User: I'm looking at sensor histidine kinase RcsC from Nitrosocosmicus as a target. What stands out at the site is a phenylalanine in a loop, right after a proline: a greasy ring next to charged neighbours. The binder is a nanobody. Here are the two chains.
Target: MKLLAIDDNIDITRLVAEYCKREKIDCKEINDGEKGLFEIQKRHYDLILLDVAMPFYTGFDILRQLKKQGVRHKRIVILTGYNLKIEGIADYMDVGVREILKKPIGFDRFDMVVKSYLTNEKRPIHQEHK
Starting nanobody: QVKLEESGGGLVQAGRSLRLSCAASEHLTSFFQVGWFRQAPGKERESVAVIMLDRTSPSYADSVKGRFTISRDNAKKTLYLQMNSLKPEDTAVYYCAARSLLGPFSESWGQGTQVTVSS

Here is the predicted structure of the unmutated complex.
């Protein structure tokens, strides 16, 4: 099982990598939005954790480019410190955006979300407004 | 949508300086990212410098670090780019941009200002 973490905050990607190591998940960390896009295009990942508020090349730039290229059916969970609602990403659901998690993320919530997508369990897309 | 208008471009000798200005129709303090991007003929638009709402320091492309400085004057609703030690490789149209998450993601771009650096 492979997880990709795209966030310019190195502390966030390090925490995700430490979690993955403990859970024996193969993890790739990317701290740049443009490099994150190339990695999504290059390899298959079972789950992608995507920050939207990155400098220069944002998570929205990534999503727009994937949509333009006809990319479909990814498993993307957005991580954001902003109060972003699911309506703000509605145009990218075809690409594979499944949930929005607000930073800071509690361990129990993070663990539940990661395991639900990596256990080969199919989850319907749902709105989580809290 | 915020209106952005760049000024200050021109023809300048390598090694010299220019200062670009971007006048905004709204206060820039509510945008999660404001910044400068550039596009040389036949190339993709690339990042130069940005200010992030949730960060204390601007971010710079590696190609301009130490030479360019982004700043803003919140009272004047103006974003600046001080460009020192200009090189021919800096020749491009420079764009001001503002990006918001106060609702759906949105972005606004200025019309651009030409900077030409001669050898």
């Amino acid at each position: 099982m492979k997880l990709l973490a795209i966030d310019d905050n190195i502390d966030i990607t390090r925490l995700v990598a430490e979690y993955c190591k403990r859970e024996k998940i193969d993890c790739k960390e990317i701290n740049d939005g443009e490099k994150g896009l190339f990695e999504i295009q290059k390899r298959h990942y079972d789950l992608i954790l995507l920050d939207v508020a990155m400098p220069f090349y944002t998570g929205f730039d990534i999503l727009r480019q994937l949509k333009k290229q006809g990319v479909r059916h990814k498993r993307i969970v957005i991580l954001t410190g902003y109060n972003l609602k699911i309506e703000g990403i509605a145009d990218y659901m075809d690409v594979g955006v499944r949930e929005i998690l607000k930073k800071p993320i509690g361990f129990d919530r993070f663990d539940m979300v990661v395991k639900s997508y990596l256990t080969n369990e199919k989850r319907p897309i749902h709105q989580e407004h809290k | 949508q915020v209106k952005l208008e760049e000024s200050g471009g021109g023809l300048v000798q390598a090694g010299r300086s220019l200062r670009l200005s971007c006048a905004a129709s709204e206060h820039l303090t509510s945008f999660f990212q404001v910044g400068w991007f550039r596009q040389a003929p036949g190339k993709e638009r690339e990042s130069v410098a940005v200010i992030m709402l949730d960060r204390t320091s601007p971010s710079y492309a590696d190609s301009v670090k130490g030479r360019f400085t982004i700043s803003r004057d919140n009272a004047k609703k103006t974003l600046y780019l001080q460009m020192n030690s200009l090189k021919p490789e800096d020749t491009a149209v420079y764009y001001c941009a503002a990006r918001s998450l106060l609702g759906p993601f949105s972005e606004s771009w200025g019309q651009g200002t030409q900077v030409t650096v001669s050898s």

Model: That phenylalanine is the target's F56, and the proline is P55. Residues are counted straight along each chain, not by an antibody numbering scheme. Everything said here about binding, like every structure behind it, is computed, not measured. In the starting template, the nanobody's V50, M52 and S59, all in CDR2, lie against the P55/F56 patch. In CDR3, R99 pairs with the target's D61 and E107 with its R64, while F105 covers F60. F32 in CDR1 and L101 in CDR3 reach Y82, and R55 in CDR2 pairs with D8.

User: Take the mutant with F32I and S59M. F32 packs against the target's A53, T58 and Y82, and S59 against P55 and F56. What happens?

Model: It is predicted to bind worse, so the template stays. The model gives no trustworthy placement for either new side chain, so its contacts can't be read. Size may matter: I32 is shorter than phenylalanine, and M59 is much bulkier than serine. The pair doesn't show which mutation costs more.

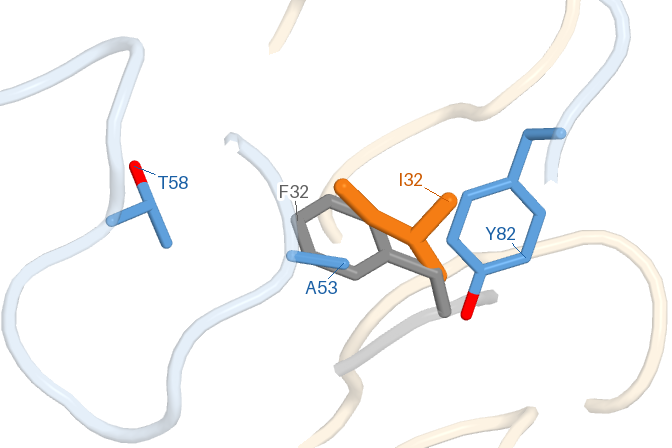
Close-up of F32I, with the old side chain in gray, the new one in orange and the target's A53, T58 and Y82 in blue. Dashes in these pictures mark polar contacts in a single prediction; the discussion ignores those that don't recur across predictions.

User: Next, V50E with F105Y. V50 sits on the target's P55 and F56; F105 lies on F60 and R64.

Model: The modelled interface deteriorates badly, and the template is kept. Again no reliable pose emerges. A likely reason is that E50 brings a negative charge to a nonpolar patch, though F105Y changes at the same time.

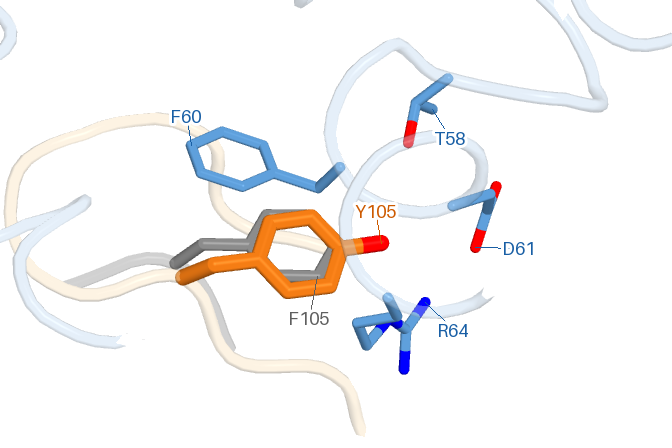
Close-up of F105Y, laid onto the earlier design's pose, near the target's T58, F60, D61 and R64.

User: What about S59T plus L101I? S59 touches the target's P55 and F56, and L101 touches F60 and Y82.

Model: This mutant is superior by the score and becomes the new template. T59 keeps both of its contacts, while I101 keeps F60 and Y82 and adds the target's L84. Threonine also brings an extra methyl group to a greasy patch, so both mutations plausibly help, but they aren't tested apart.

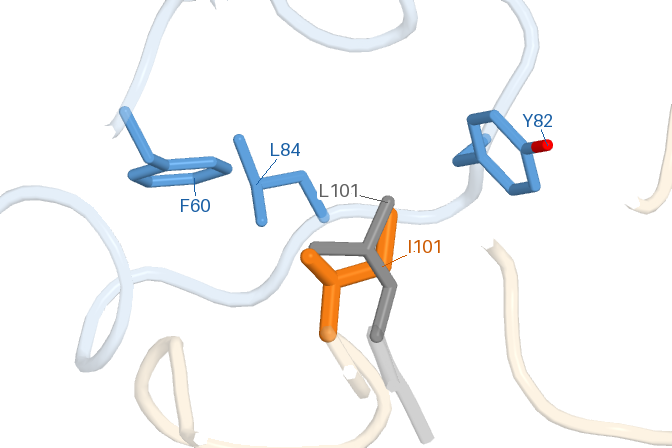
Close-up of L101I beside the target's F60, Y82 and L84.

User: On that template, try L53V and T59N. L53, in CDR2, leans on the target's Y82, and T59 on P55 and F56.

Model: Predicted binding is about unchanged, so the template stays. V53 still meets Y82, and N59 still meets P55 and F56. With the contacts preserved, a level result is unsurprising.

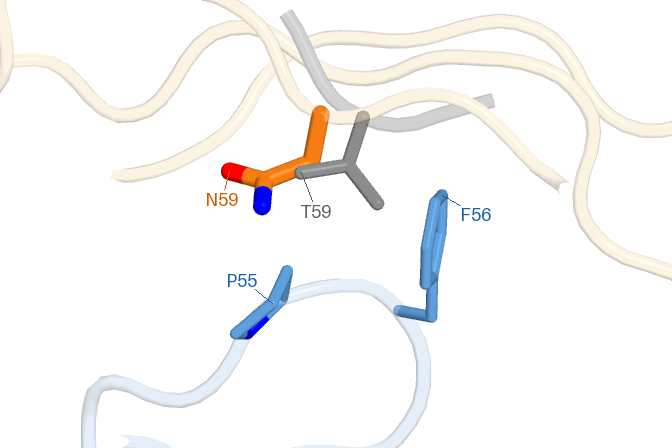
Close-up of T59N against the target's P55 and F56.

User: Now L53R and D54T, neighbours in CDR2 that both contact the target's Y82.

Model: The mutant is a poorer predicted binder and isn't carried forward. Neither new residue has a dependable placement. Losing the acidic side chain at 54 may hurt, but L53R could equally be responsible.

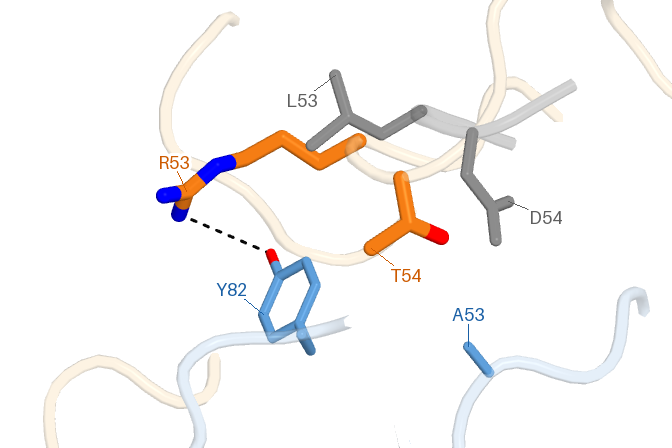
Close-up of D54T and L53R near the target's A53 and Y82.

User: Consider R99K with F105Y. R99 forms a salt bridge with the target's D61 and an H-bond to the backbone of F56. F105 packs on F60 and R64.

Model: By the score, it and the template are about level, and the template is kept. K99 preserves both the salt bridge and the H-bond. Y105 still covers F60 and R64 and adds H-bonds to the target's T58 and D61. Elsewhere, Q33 gains an H-bond to the backbone of M54, while L53 loses Y82. Keeping the positive charge at 99 probably explains the tolerance; the extra H-bonds bring no visible gain.

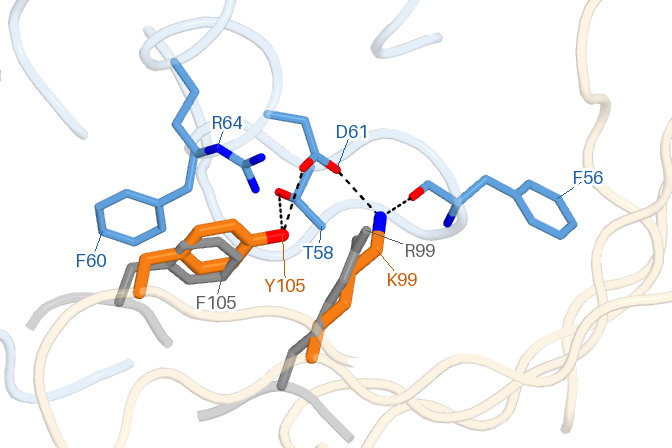
Close-up of F105Y and R99K around the target's F56, T58, F60, D61 and R64.

User: What do T59S and S106F do together? T59 rests on the target's P55 and F56; S106, in CDR3, has no lasting contact with the target.

Model: This one is predicted to bind worse, and the template remains. S59 keeps P55 and F56, and F106 finds no lasting partner on the target. Q33 gains its H-bond to the backbone of M54, but L53 loses Y82 and F105 loses R64. Serine lacks threonine's methyl group, which may weaken the greasy contact, though F106 could also be at fault.

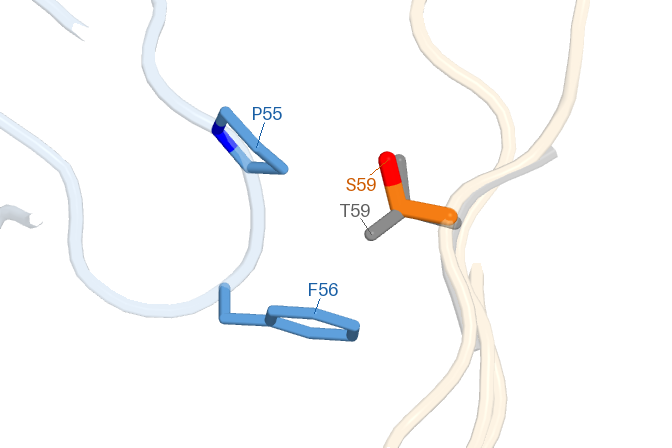
Close-up of T59S against the target's P55 and F56.

User: Back to position 32: F32M, with L53K. F32 covers the target's A53, T58 and Y82, and L53 covers Y82.

Model: The modelled interface improves, and this mutant is the new template. M32 holds all three of its predecessor's contacts. K53 only grazes Y82, and Q33 gains the H-bond to the backbone of M54. Methionine is long and nonpolar, so it can plausibly fill the phenylalanine's place. Which mutation brings the gain is unresolved.

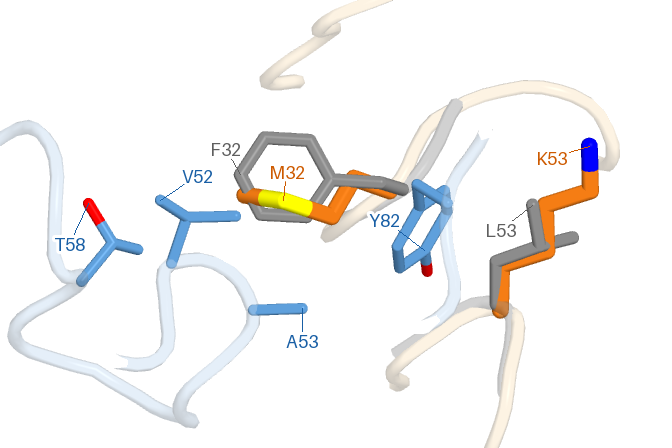
Close-up of F32M and L53K near the target's V52, A53, T58 and Y82.

User: Then M52I and T59I. M52 packs on the target's A53, M54 and P55, and T59 on P55 and F56.

Model: It is far inferior by the score, and the template holds. The model offers no pose to rely on. Both new residues are nonpolar, so greasiness alone isn't enough here; I52 is shorter than methionine and I59 bulkier than threonine, and either change may spoil the fit.

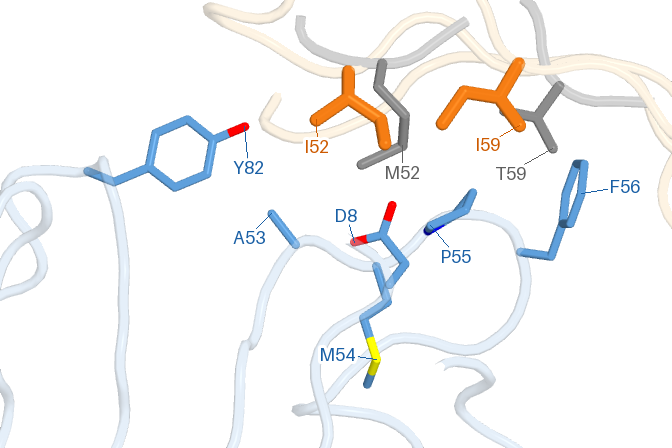
Close-up of M52I and T59I around the target's D8, A53, M54, P55, F56 and Y82.

User: And R99D with F105Y? R99 still bridges to the target's D61 and H-bonds to the backbone of F56, with the like-charged R64 close by. F105 now contacts F60 alone.

Model: Predicted binding is much worse, so the template doesn't change. There is no confident placement to inspect. D99 would set a negative charge near D61, where a positive one had been. Since F105Y was level alongside R99K, the charge reversal is the likelier cause.

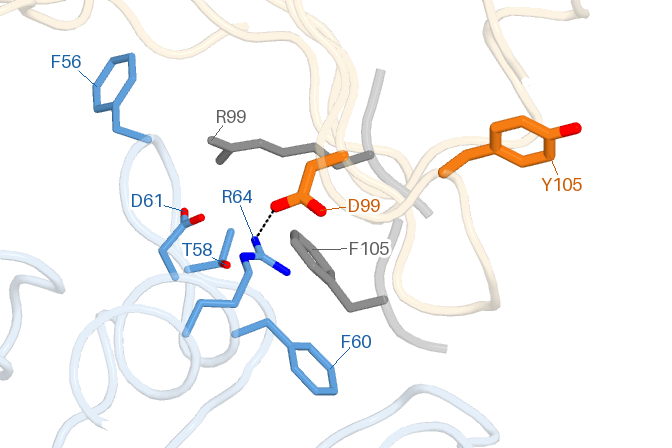
Close-up of R99D and F105Y near the target's F56, T58, F60, D61 and R64.

User: Try K53R with E107H. K53 just grazes the target's Y82. E107 forms a salt bridge with R64, despite having the like-charged D61 nearby.

Model: The modelled interface deteriorates sharply, and the template is retained. The new side chains can't be placed with confidence. Histidine is a poor substitute for a negative charge facing R64, which may be the main loss, but K53R isn't cleared.

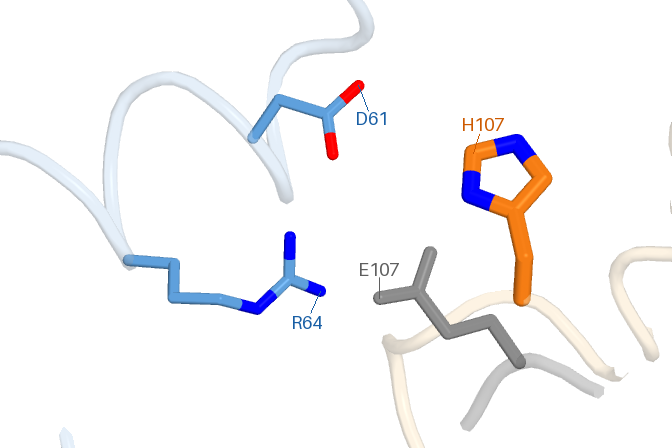
Close-up of E107H near the target's D61 and R64.

User: What if F105L comes with E107D? F105 packs on the target's F60, and E107 pairs with R64.

Model: The mutant is a poorer predicted binder, and the template stays. D107 keeps the salt bridge with R64, but L105 leaves F60 and only skims the target's D91. I101 also loses F60, while P104 gains R64. The lost cover over F60 is the probable cost, since leucine has no aromatic ring to lay there.

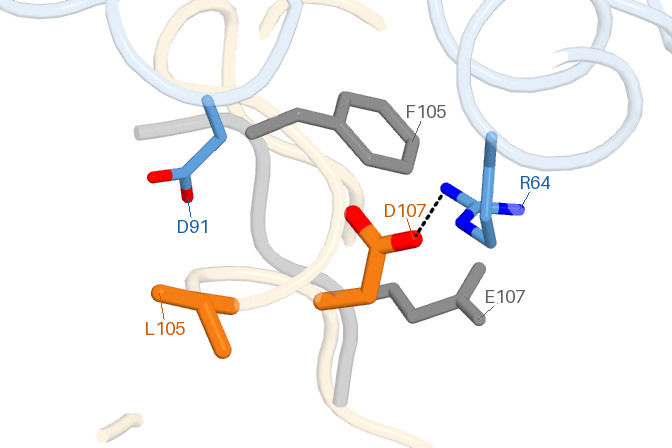
Close-up of F105L and E107D near the target's R64 and D91, with the old binder laid onto the new pose.

User: Next is M32L with D54I. M32 touches the target's A53, T58 and Y82, and D54 touches Y82.

Model: This mutant is predicted to bind far worse and is dropped. No credible pose comes out. Leucine is shorter than methionine, and isoleucine removes the charge at 54; either could be to blame.

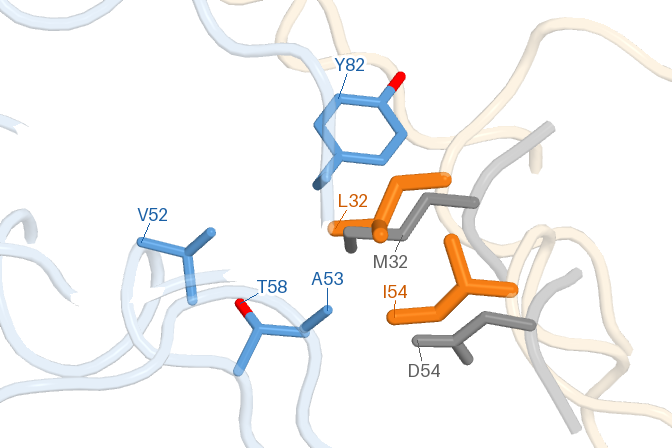
Close-up of M32L and D54I near the target's V52, A53, T58 and Y82.

User: Now two arginines in CDR3: S100R and P104R. S100 has no lasting target contact, and P104 only brushes G88.

Model: It is a better predicted binder, and it becomes the template. R100 still has no lasting contact, and R104 makes only light ones, with the target's L84 and G88. The clearer changes are nearby: I101 now packs on L84, and G103 forms backbone-to-backbone H-bonds with N83 and K85. The gain may come from this closer CDR3 fit, not from the arginines' own contacts.

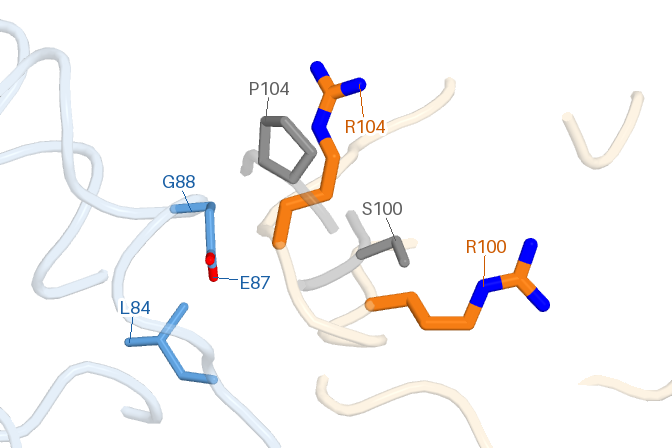
Close-up of P104R and S100R near the target's L84, E87 and G88.

User: How about R55Y with L102V? R55 has a salt bridge with the target's D8 and an H-bond to the backbone of A53. L102, in CDR3, lightly touches N83.

Model: The mutant outdoes the template by the score and replaces it. Y55 gives up the salt bridge but H-bonds to D8 and packs on P55. V102 touches N83 as lightly as before, and I101 adds the target's V52. Tyrosine suits a spot where an acid sits beside a proline, because it offers both a polar group and a ring. L102V may contribute too.

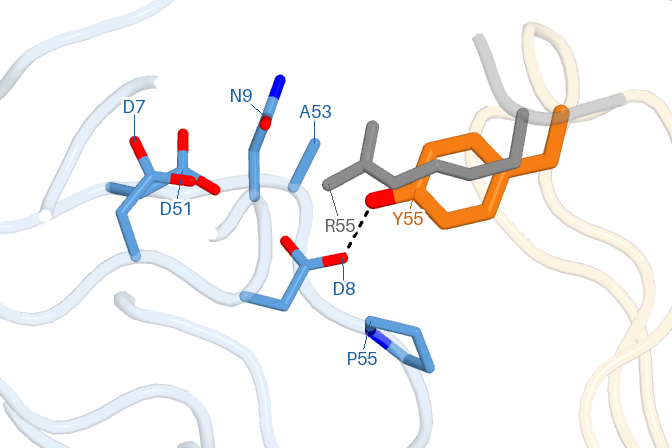
Close-up of R55Y near the target's D7, D8, N9, D51, A53 and P55.

User: Then G103W and F105N. G103 pairs backbone to backbone with the target's N83 and K85, and F105 packs on F60.

Model: The score puts it far below the template, which stays. Yet W103 gains many contacts: the target's F60, I78, L84, G88, I89, Y92 and I100, plus an H-bond to the backbone of K85. N105 swaps F60 for R64. K53 gains a backbone H-bond to Y82, and Y55 packs on D8 and H-bonds to the backbone of A53. Against that, the backbone pairing at 103 is gone, and I101 loses V52 and L84. Contacts alone don't explain so large a drop; the bulky tryptophan may force a costly rearrangement.

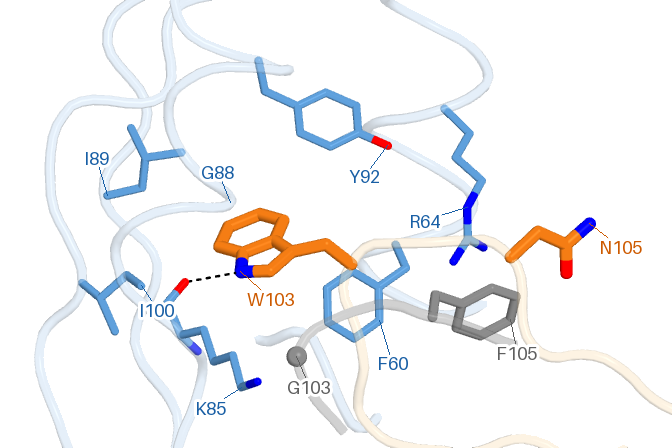
Close-up of G103W and F105N near the target's F60, R64, K85, G88, I89, Y92 and I100, with the old binder laid onto the new pose.

User: V102E with F105Y? V102 lightly touches the target's N83, and F105 packs on F60.

Model: There is next to no predicted difference, and the template is kept. E102 touches N83 just as lightly, and Y105 still covers F60. Position 102 appears to sit at the edge, where even a charge is tolerated.

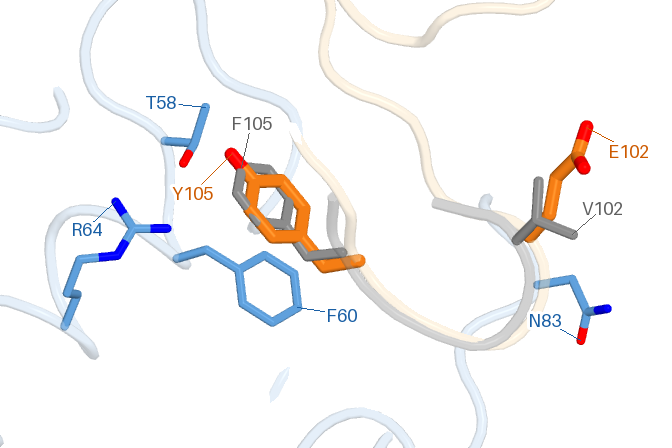
Close-up of F105Y and V102E near the target's T58, F60, R64 and N83.

User: And S30D, in CDR1, with R100N? Neither old residue has a lasting contact with the target.

Model: The mutant roughly ties with the template and doesn't replace it. D30 and N100 make no lasting contacts either, though I101 picks up F60. Both positions probably lie too far out to matter much.

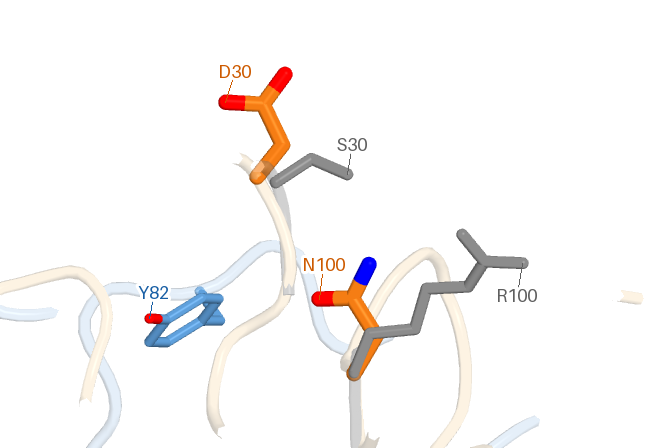
Close-up of S30D and R100N, with the target's Y82 drawn.

User: So which design ends up best overall?

Model: The template carrying F32M, L53K, R55Y, S59T, S100R, L101I, L102V and P104R. It is predicted to bind far better than the starting nanobody, and its modelled interface is confident.
Best design: QVKLEESGGGLVQAGRSLRLSCAASEHLTSFMQVGWFRQAPGKERESVAVIMKDYTSPTYADSVKGRFTISRDNAKKTLYLQMNSLKPEDTAVYYCAARRIVGRFSESWGQGTQVTVSS

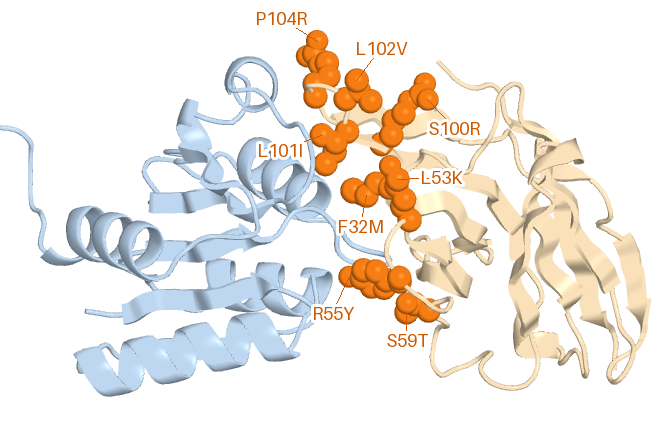
The whole final complex, with the target in pale blue, the binder in pale orange and the side chains that differ from the start as orange spheres.

User: What does this target want from a binder, then?

Model: The predictions favor a snug, uncharged surface over the target's P55 and F56. V50, M52 and T59 supply it, helped by F37 and S47 from the framework. At 59, threonine looks best and asparagine holds level, while the mutants with methionine or isoleucine there do worse. Next to that patch, position 32 favors a long nonpolar side chain, methionine or phenylalanine, over isoleucine or leucine.

Charges need to match. A positive residue at 99 suits the target's D61, with lysine about as good as arginine and aspartate best avoided. An acid at 107 suits R64, and glutamate is the safest choice. At 55, tyrosine can serve D8 and P55 together.

Over F60, the predictions favor an aromatic at 105: tyrosine matches phenylalanine when its partner mutation is mild, whereas the leucine and asparagine mutants lose ground. I101 fills the space by V52, Y82 and L84, and a small G103 lets the backbones pair at N83 and K85.

Some lessons stay tentative, because the mutations came in pairs. Both mutants that replace D54 do worse, as do both with arginine at 53, though lysine there sits in the best design. Positions 30, 100 and 102 look forgiving. And the tryptophan at 103 is a caution: more contacts don't guarantee better predicted binding.